Working through a nanobody interface with regX3

The starting design was a 121-residue nanobody (VHH), modelled with its CDR3 lying along a short strand of the target and reaching onto the neighbouring helix. The target was the sensory transduction protein regX3 from Alphaproteobacteria, possibly just one domain of it.

Target sequence: MLLARLRAQLRQHEQSEEAVFTIGPYTFRPSAKLLVDGKGSKIRLTEKETSILKFLYRAGEKVITREVLLHEVWGYNAGITTHTLETHIYRLRQKIERDPSNAQLLVTEGGGYKLVP

Starting nanobody: EVQLVESGGGVVQPGGSLRLSCAASGFTVSRSIMYWYRQAAGIERELIARIRGSGSIKYVDSVKGRFTISRDNSENTMYLQMNSLRAEDTGLYYCAAIVDLPEENVLRLYWGQGTLVTVSS

The predicted pose of the binder on its target:
């Protein structure tokens, strides 16, 4: 019983790295860098777009400041600025929002962003 | 009320070792993403190591095999063991943490004040 419980906890941890998420009309598969809508249409994501969505999703609708996102998605890179992040947010909205100029899923708030799944 | 306090910096010879500490208050290190950064004179602050709440660790290539990040949850403290130090490791060393502020519904980055490491003969 104890070993089975420990193995279940390890699988849960690993599965959380490979989990499938629901974001609005999409099923999000981070390991495949893929969003699939209810009609089966596929939207492919870049590695950075996937990392942004995954981090925001795991934050549970908390606001993530721009500085946190820059550090977590890009780590260290002397050339990375808030402009780089904003470009990626723009491109991501083009892919996932019904109306990118009126975002409902990937929302700007309080000096940062949150995901409303 | 969130504070990060670095200690353990000093002067060492090339090839020497130091252990840096980052004592945290106002949050729990075991549940936070924490970092070590360094800043040499005249250049930008650079990330050198990260540890996640899960225990997942990342190092930049220049310190791999020489530096070890760890934490002691009972002391609420993160560490950086630095071995085989070189002159280019000289700089101010900062810890940082992503802290969950539930009353603000935000995750925010906090910084320590830094501790100086000098590697010189």
């Amino acid at each position: 019983m104890l070993l089975a419980r420990l193995r279940a906890q390890l699988r849960q941890h690993e599965q959380s790295e490979e989990a499938v998420f629901t974001i609005g009309p999409y099923t999000f598969r981070p390991s495949a860098k893929l969003l699939v809508d209810g009609k089966g249409s596929k939207i492919r994501l870049t590695e950075k777009e996937t990392s942004i969505l995954k981090f925001l999703y795991r934050a549970g609708e908390k606001v993530i400041t721009r500085e946190v996102l820059l550090h977590e998605v890009w780590g260290y890179n002397a050339g990375i600025t808030t402009h780089t992040l904003e470009t990626h947010i723009y491109r991501l909205r083009q892919k996932i929002e019904r109306d990118p100029s009126n975002a409902q899923l990937l929302v700007t708030e309080g000096g940062g962003y949150k995901l409303v799944p | 009320e969130v504070q990060l306090v670095e200690s353990g910096g000093g002067v060492v010879q090339p090839g020497g070792s130091l252990r840096l500490s980052c004592a945290a208050s106002g949050f729990t290190v075991s549940r936070s993403i924490m970092y070590w950064y360094r800043q040499a004179a005249g250049i930008e602050r650079e990330l050198i190591a990260r540890i996640r709440g899960s225990g997942s660790i990342k190092y930049v290539d220049s310190v791999k095999g020489r530096f070890t990040i760890s934490r002691d949850n009972s002391e609420n403290t993160m560490y950086l063991q630095m071995n085989s130090l070189r002159a280019e490791d000289t700089g101010l060393y900062y810890c940082a943490a992503i802290v969950d502020l539930p009353e603000e519904n935000v995750l925010r980055l906090y910084w320590g004040q830094g501790t100086l490491v000098t590697v010189s003969s």

All structures and outcomes here were computed, and none was measured. Numbering is sequential along each chain and follows no antibody scheme.

In CDR3, N105 and L107 made backbone hydrogen bonds with target V63, while V106 rested against it and D100 formed a salt bridge with target K62. On the helix, binder I98 covered target V68 and E72, and binder L109 lay against target E67 and H71. Binder Y35 and Y37 also met H71, binder R52 paired with E72, and binder I33 touched target F55. Each step was made on, and compared with, the best design so far, which I call the working design.

Step 1 combined P102->W, N105->H and R108->L in CDR3, and predicted binding was weaker. Binder P102 and R108 had only grazed the target, whereas N105 had engaged target E61, K62 and V63. That made the N105 swap a reasonable suspect, but the variant had no reliable pose in which to check it.

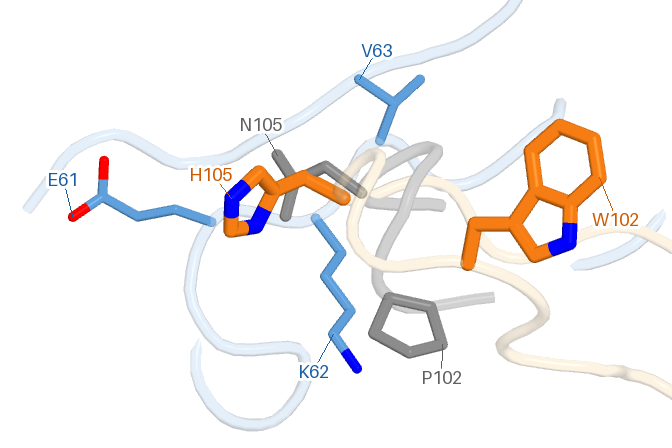
N105->H and P102->W near target E61, K62 and V63, with old side chains in gray, new ones in orange and target residues in blue. Each close-up shows one of several predicted models, with close polar atoms joined by dashes; only those that persist from model to model count as bonds in the text.

Step 2, S54->K in CDR2 with L109->H in CDR3, was predicted to bind worse. Binder S54 had no consistent partner, while L109 had rested on target E67 and H71. A more polar ring may have covered that stretch of helix less well than leucine, although the new complex could not be placed with confidence.

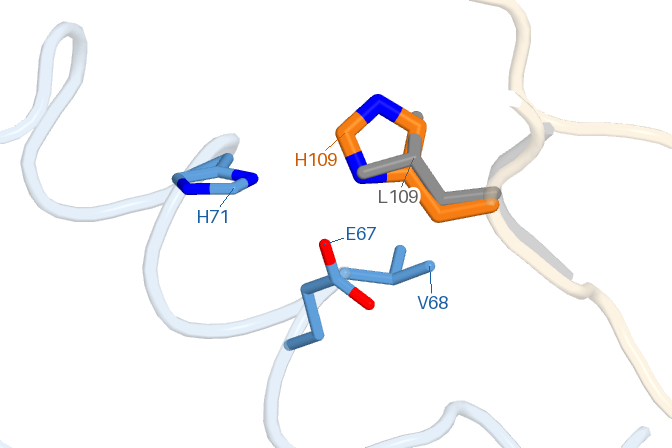
L109->H beside target E67, V68 and H71.

In step 3, I33->N in CDR1 came with V106->E and L107->W in CDR3, and predicted affinity decreased. The old residues had supplied nonpolar contact, I33 to target F55, V106 to target V63, and L107 to target K62 and I64. Added polarity or the bulk of tryptophan could have spoiled that fit, but no dependable pose emerged.

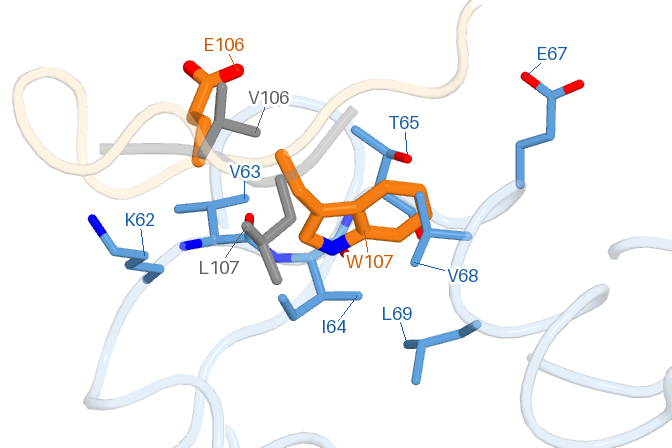
L107->W and V106->E, with the variant laid onto the earlier design's pose, near target K62, V63, I64 and V68.

Step 4 made R52->K in CDR2 plus L107->F and L109->N in CDR3, a set expected to hurt. It altered the salt bridge partner of target E72 along with the leucines lying on the strand and helix. Lysine kept the positive charge, so the leucine swaps seemed the likelier cause, though the new geometry was uncertain.

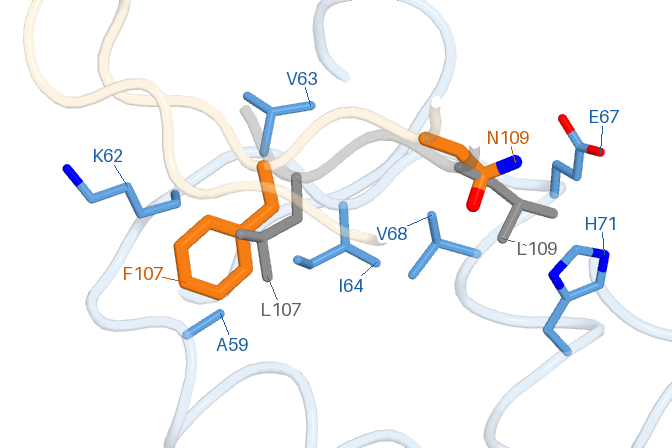
L107->F and L109->N among target K62, I64, E67 and H71.

Step 5 was S54->R alone, and predicted binding stayed about the same. The longer CDR2 side chain just brushed target Q12, apparently too lightly to matter. Like other neutral swaps, it was not kept.

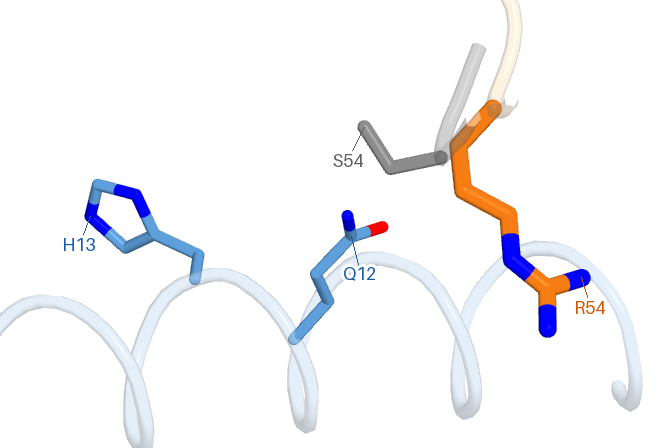
S54->R near target Q12 and H13.

With P102->E in CDR3, step 6 left predicted affinity essentially unchanged. Proline had skimmed target K62, and an acid might in principle have paired with that lysine. The glutamate, however, settled on no target residue.

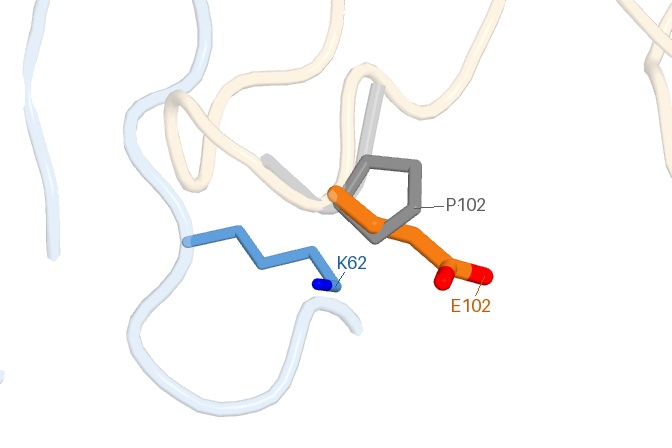
P102->E near target K62.

Step 7 paired Y35->R in CDR1 with S54->H in CDR2 and was predicted to bind about as well. Binder Y35 had leaned on target H71 and hydrogen bonded to target E72. Arginine stayed against H71, bonded to its backbone and formed a salt bridge with E72, while framework W111 gained contact with target E67 and H71. Binder H54 found no partner. The added polar contacts may only have repaid the cost of removing water from those groups.

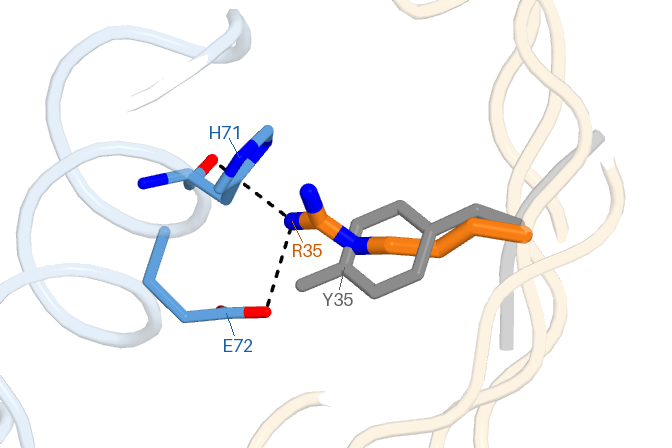
Y35->R beside target H71 and E72.

Step 8 introduced R50->H in CDR2 and I98->W in CDR3, and the variant was predicted to bind worse. Binder R50 had scarcely reached target E72, but I98 had sat directly on target V68 and E72. An indole may have been too large for that space, although there was no trustworthy pose to show a clash.

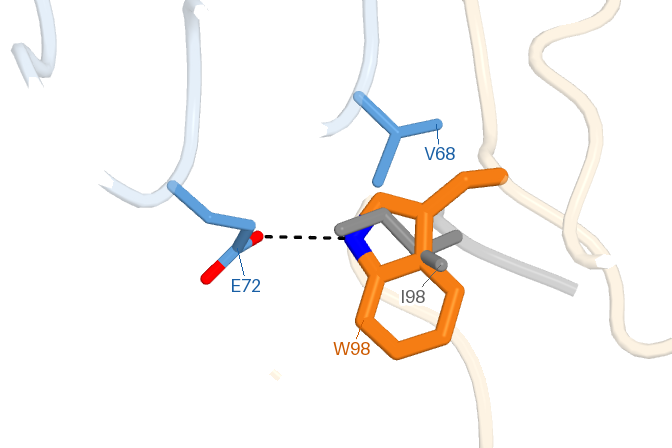
I98->W beside target V68 and E72.

For step 9, R52->L in CDR2 and L109->G in CDR3 gave weaker predicted binding. One swap removed the charge that had paired with target E72, and the other removed the side chain covering target E67 and H71. Glycine could also have loosened the loop. The variant's placement was unresolved, and either swap could have been responsible.

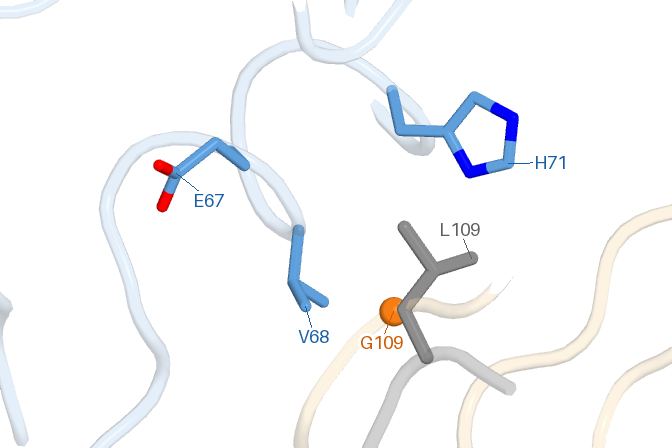
L109->G beside target E67, V68 and H71.

Step 10, S54->G, was expected neither to help nor to hurt. Neither serine nor glycine held a steady contact, and although binder K58 now met target Y76, that brought no evident benefit. This CDR2 position appeared to lie outside the important part of the interface.

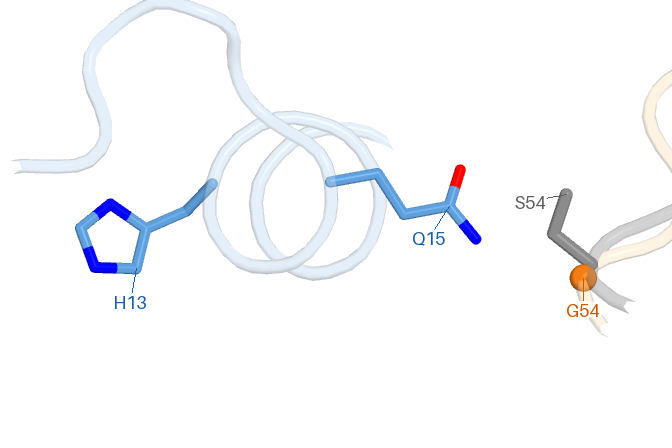
S54->G near target H13 and Q15.

Step 11 combined I98->W with R108->I in CDR3, and predicted affinity decreased sharply. Binder R108 had made only glancing contact with target T65 and V68, and the variant gave no reliable pose. Tryptophan at 98 had now fared poorly with different companions, strengthening the suspicion that it crowded target V68 and E72.

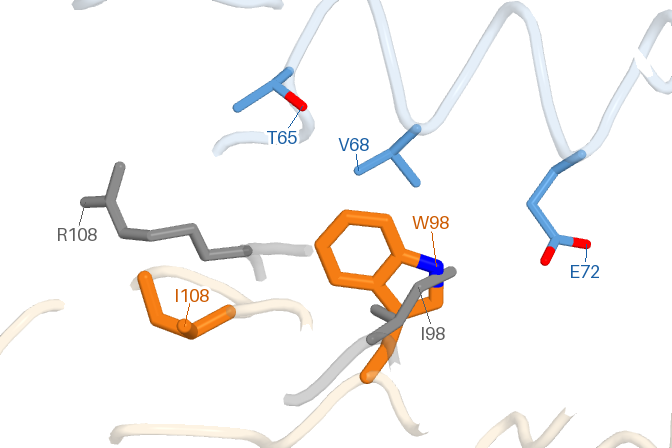
I98->W and R108->I near target T65, V68 and E72.

In step 12, I98->S and N105->R in CDR3 made little difference to predicted binding. Serine still touched target V68 but no longer E72. Arginine kept the backbone pairing with target V63 while giving up the asparagine's contacts with target E61 and K62. Elsewhere, binder R50 formed a salt bridge with E72 and binder L107 reached target F55, which may have offset the losses. The working design was still the starting sequence.

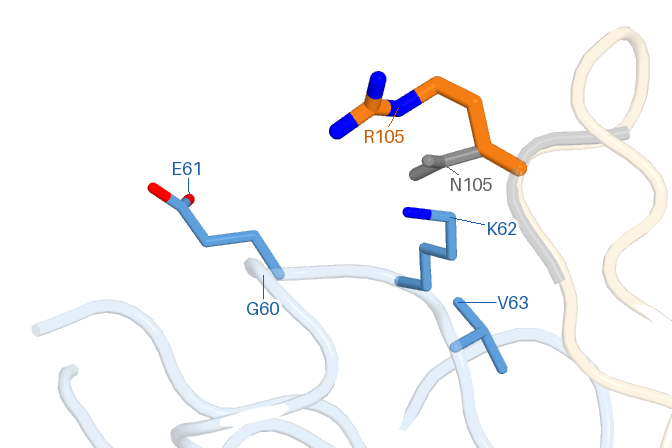
N105->R beside target G60, E61, K62 and V63.

Step 13 brought Y35->F in CDR1 and L107->I in CDR3, and the pair was predicted to bind better. Isoleucine kept the leucine's contacts with target K62, V63 and I64, touched target A59, and extended the backbone pairing to target T65, against which binder R108 now settled. Side chains branched at the beta carbon favor extended backbones, which plausibly suited this strand. Phenylalanine stayed on target H71 without the hydroxyl that had bonded to target E72, and the salt bridge from binder R52 to E72 also disappeared. Neither swap could be credited alone, and both entered the working design.

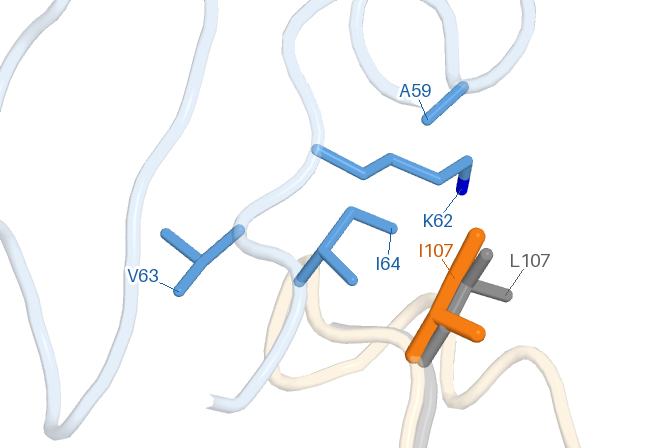
L107->I among target A59, K62, V63 and I64.

Step 14 was D100->Y in CDR3, and predicted affinity increased greatly. Aspartate had both touched target K62 and formed a salt bridge with it, whereas tyrosine kept only the packing. Binder I107 also gained contact with target V68 and further hydrogen bonding to target T65. Lysine has a long hydrocarbon stem, and covering it with a ring may have been worth more than a charge pair competing with water. The swap was carried forward.

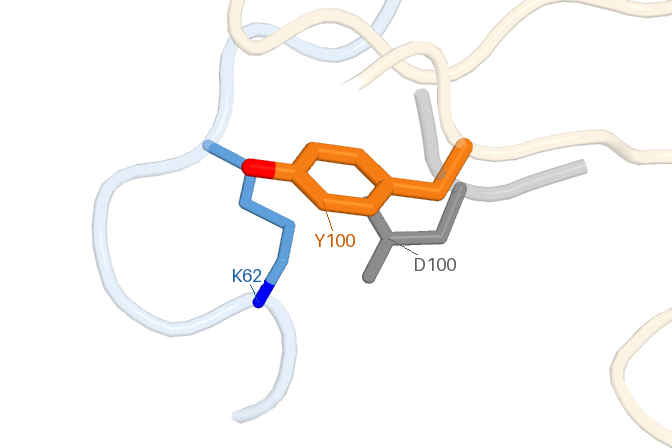
D100->Y beside target K62.

Step 15 tried N105->I and I107->Q in CDR3, and predicted binding was far weaker. Binder N105 had bonded to the backbone of target E61, and I107 had nestled against target K62, I64 and V68. A polar glutamine probably suited that largely nonpolar surface poorly, but both strand-pairing residues had changed and the model could not place the variant reliably.

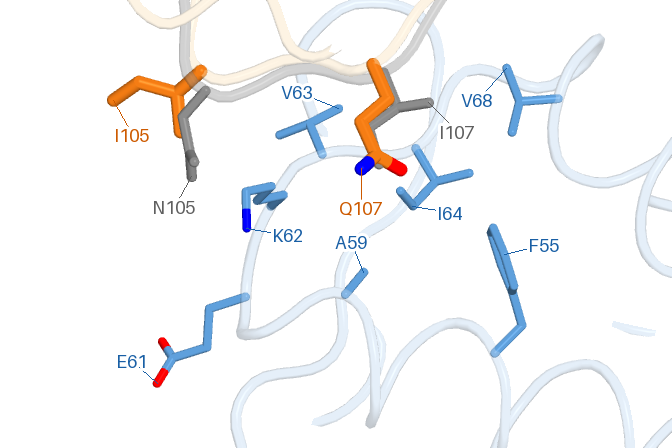
I107->Q and N105->I near target E61, K62, V63, I64 and V68.

Step 16 made T28->A and I33->K in CDR1 with R108->A in CDR3, a combination expected to help. Binder I33 no longer had a steady contact in the working design, and lysine there formed a salt bridge with target E72, the acid that binder R52 had released. Alanine at 108 only brushed target T65 and V68, where arginine had rested on T65, and position 28 had no steady contact before or after. The new charge pair was the most visible explanation, though it was not isolated. All three swaps were kept.

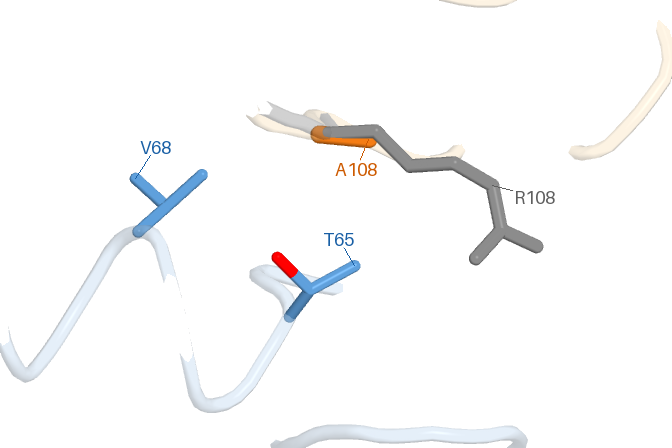
R108->A near target T65 and V68.

Step 17 applied K33->I in CDR1 and Y100->D in CDR3, and the result was predicted to bind much worse. With these starting residues restored, position 33 lost its salt bridge and hardly reached target E72. Aspartate regained its salt bridge with target K62, but binder I107 lost some hydrogen bonding to target T65. This agreed with step 14, without showing how much each reversal cost.

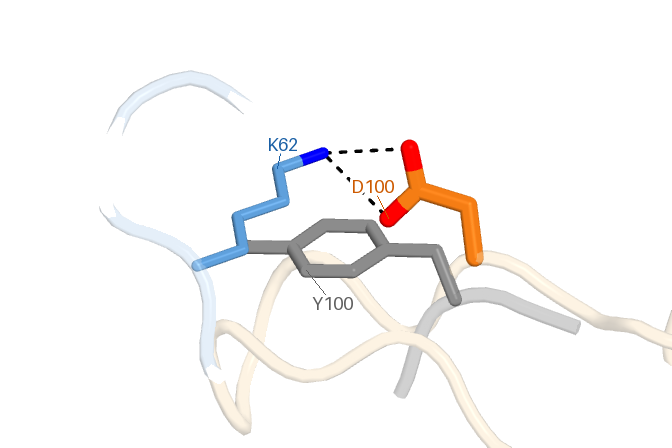
Y100->D beside target K62.

In step 18, I98->L in CDR3 left predicted affinity about level. Leucine covered target V68 and E72 as isoleucine had, suggesting that the exact branching mattered little at this size. The working design kept isoleucine.

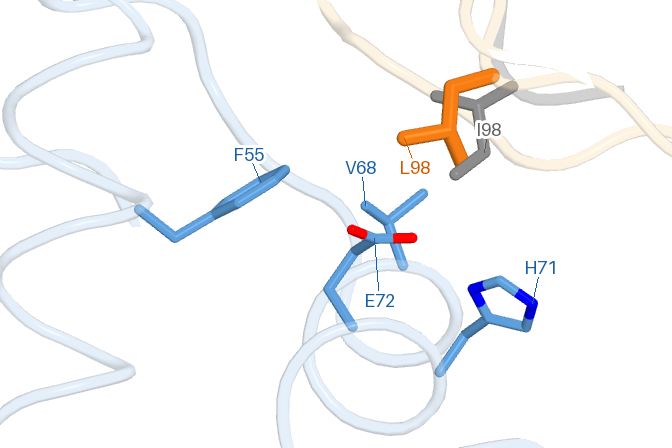
I98->L among target F55, V68, H71 and E72.

Step 19 paired N105->V with L109->Y in CDR3, and predicted binding was much weaker. Valine retained contact with target K62 and the backbone pairing with target V63, but lost the hydrogen bond to target E61. Tyrosine touched target V68 as well as E67 and H71, yet framework Y37 lost its hydrogen bond to H71 and framework R45 came away from target Y76. The larger ring may have nudged the framework out of position, though the valine could also have contributed.

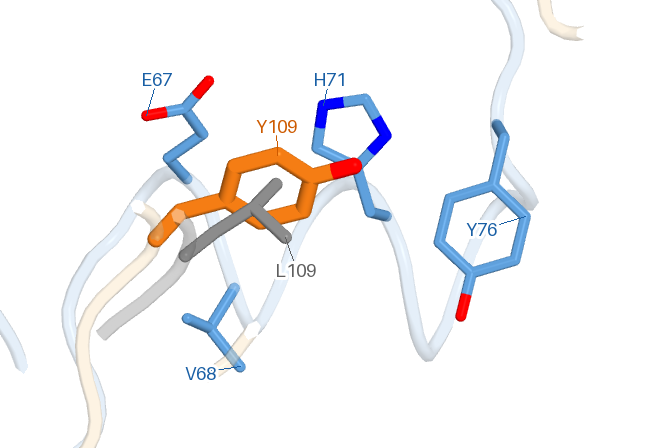
L109->Y among target E67, V68, H71 and Y76.

The best design overall was the one from step 16, carrying T28->A, I33->K, Y35->F, D100->Y, L107->I and R108->A. It was predicted to bind far better than the start, and its interface was modelled with confidence.

Final nanobody: EVQLVESGGGVVQPGGSLRLSCAASGFAVSRSKMFWYRQAAGIERELIARIRGSGSIKYVDSVKGRFTISRDNSENTMYLQMNSLRAEDTGLYYCAAIVYLPEENVIALYWGQGTLVTVSS

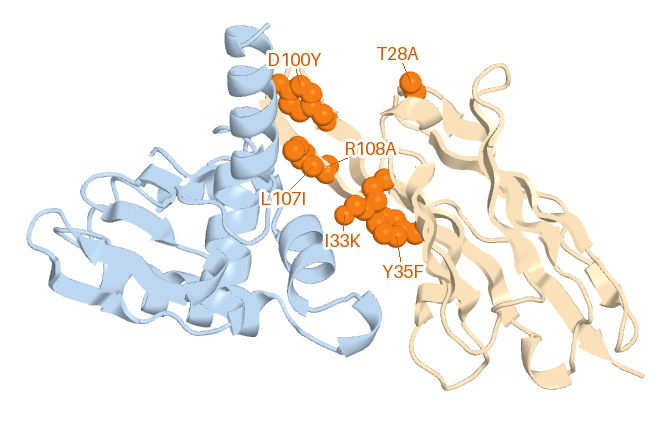
The whole final complex, with the target in pale blue, the binder in pale orange and side chains that differ from the start as orange spheres.

For this target, the predictions favored a CDR3 whose residues 105 to 107 ran along the strand, pairing with the backbone of target V63 and T65. The preferred arrangement had asparagine at 105 reaching target E61, valine at 106, and a compact, beta-branched isoleucine at 107 against target I64 and V68. The clearest single preference was tyrosine over aspartate at binder position 100, against target K62.

Around the helix, the predictions favored medium aliphatic side chains at binder positions 98 and 109, although serine at 98 was tolerated in one combination. Phenylalanine at 35 on target H71 and lysine at 33 facing target E72 each belonged to a favorable set, and framework Y37, R45 and W111 completed the contact around target E67, H71 and Y76. Swaps at binder positions 54 and 102 offered nothing on their own. The predictions argued against tryptophan at 98, aromatic residues or glutamine at 107, and replacing the leucine at 109, with the caution that each of those warnings came from swaps made in combination.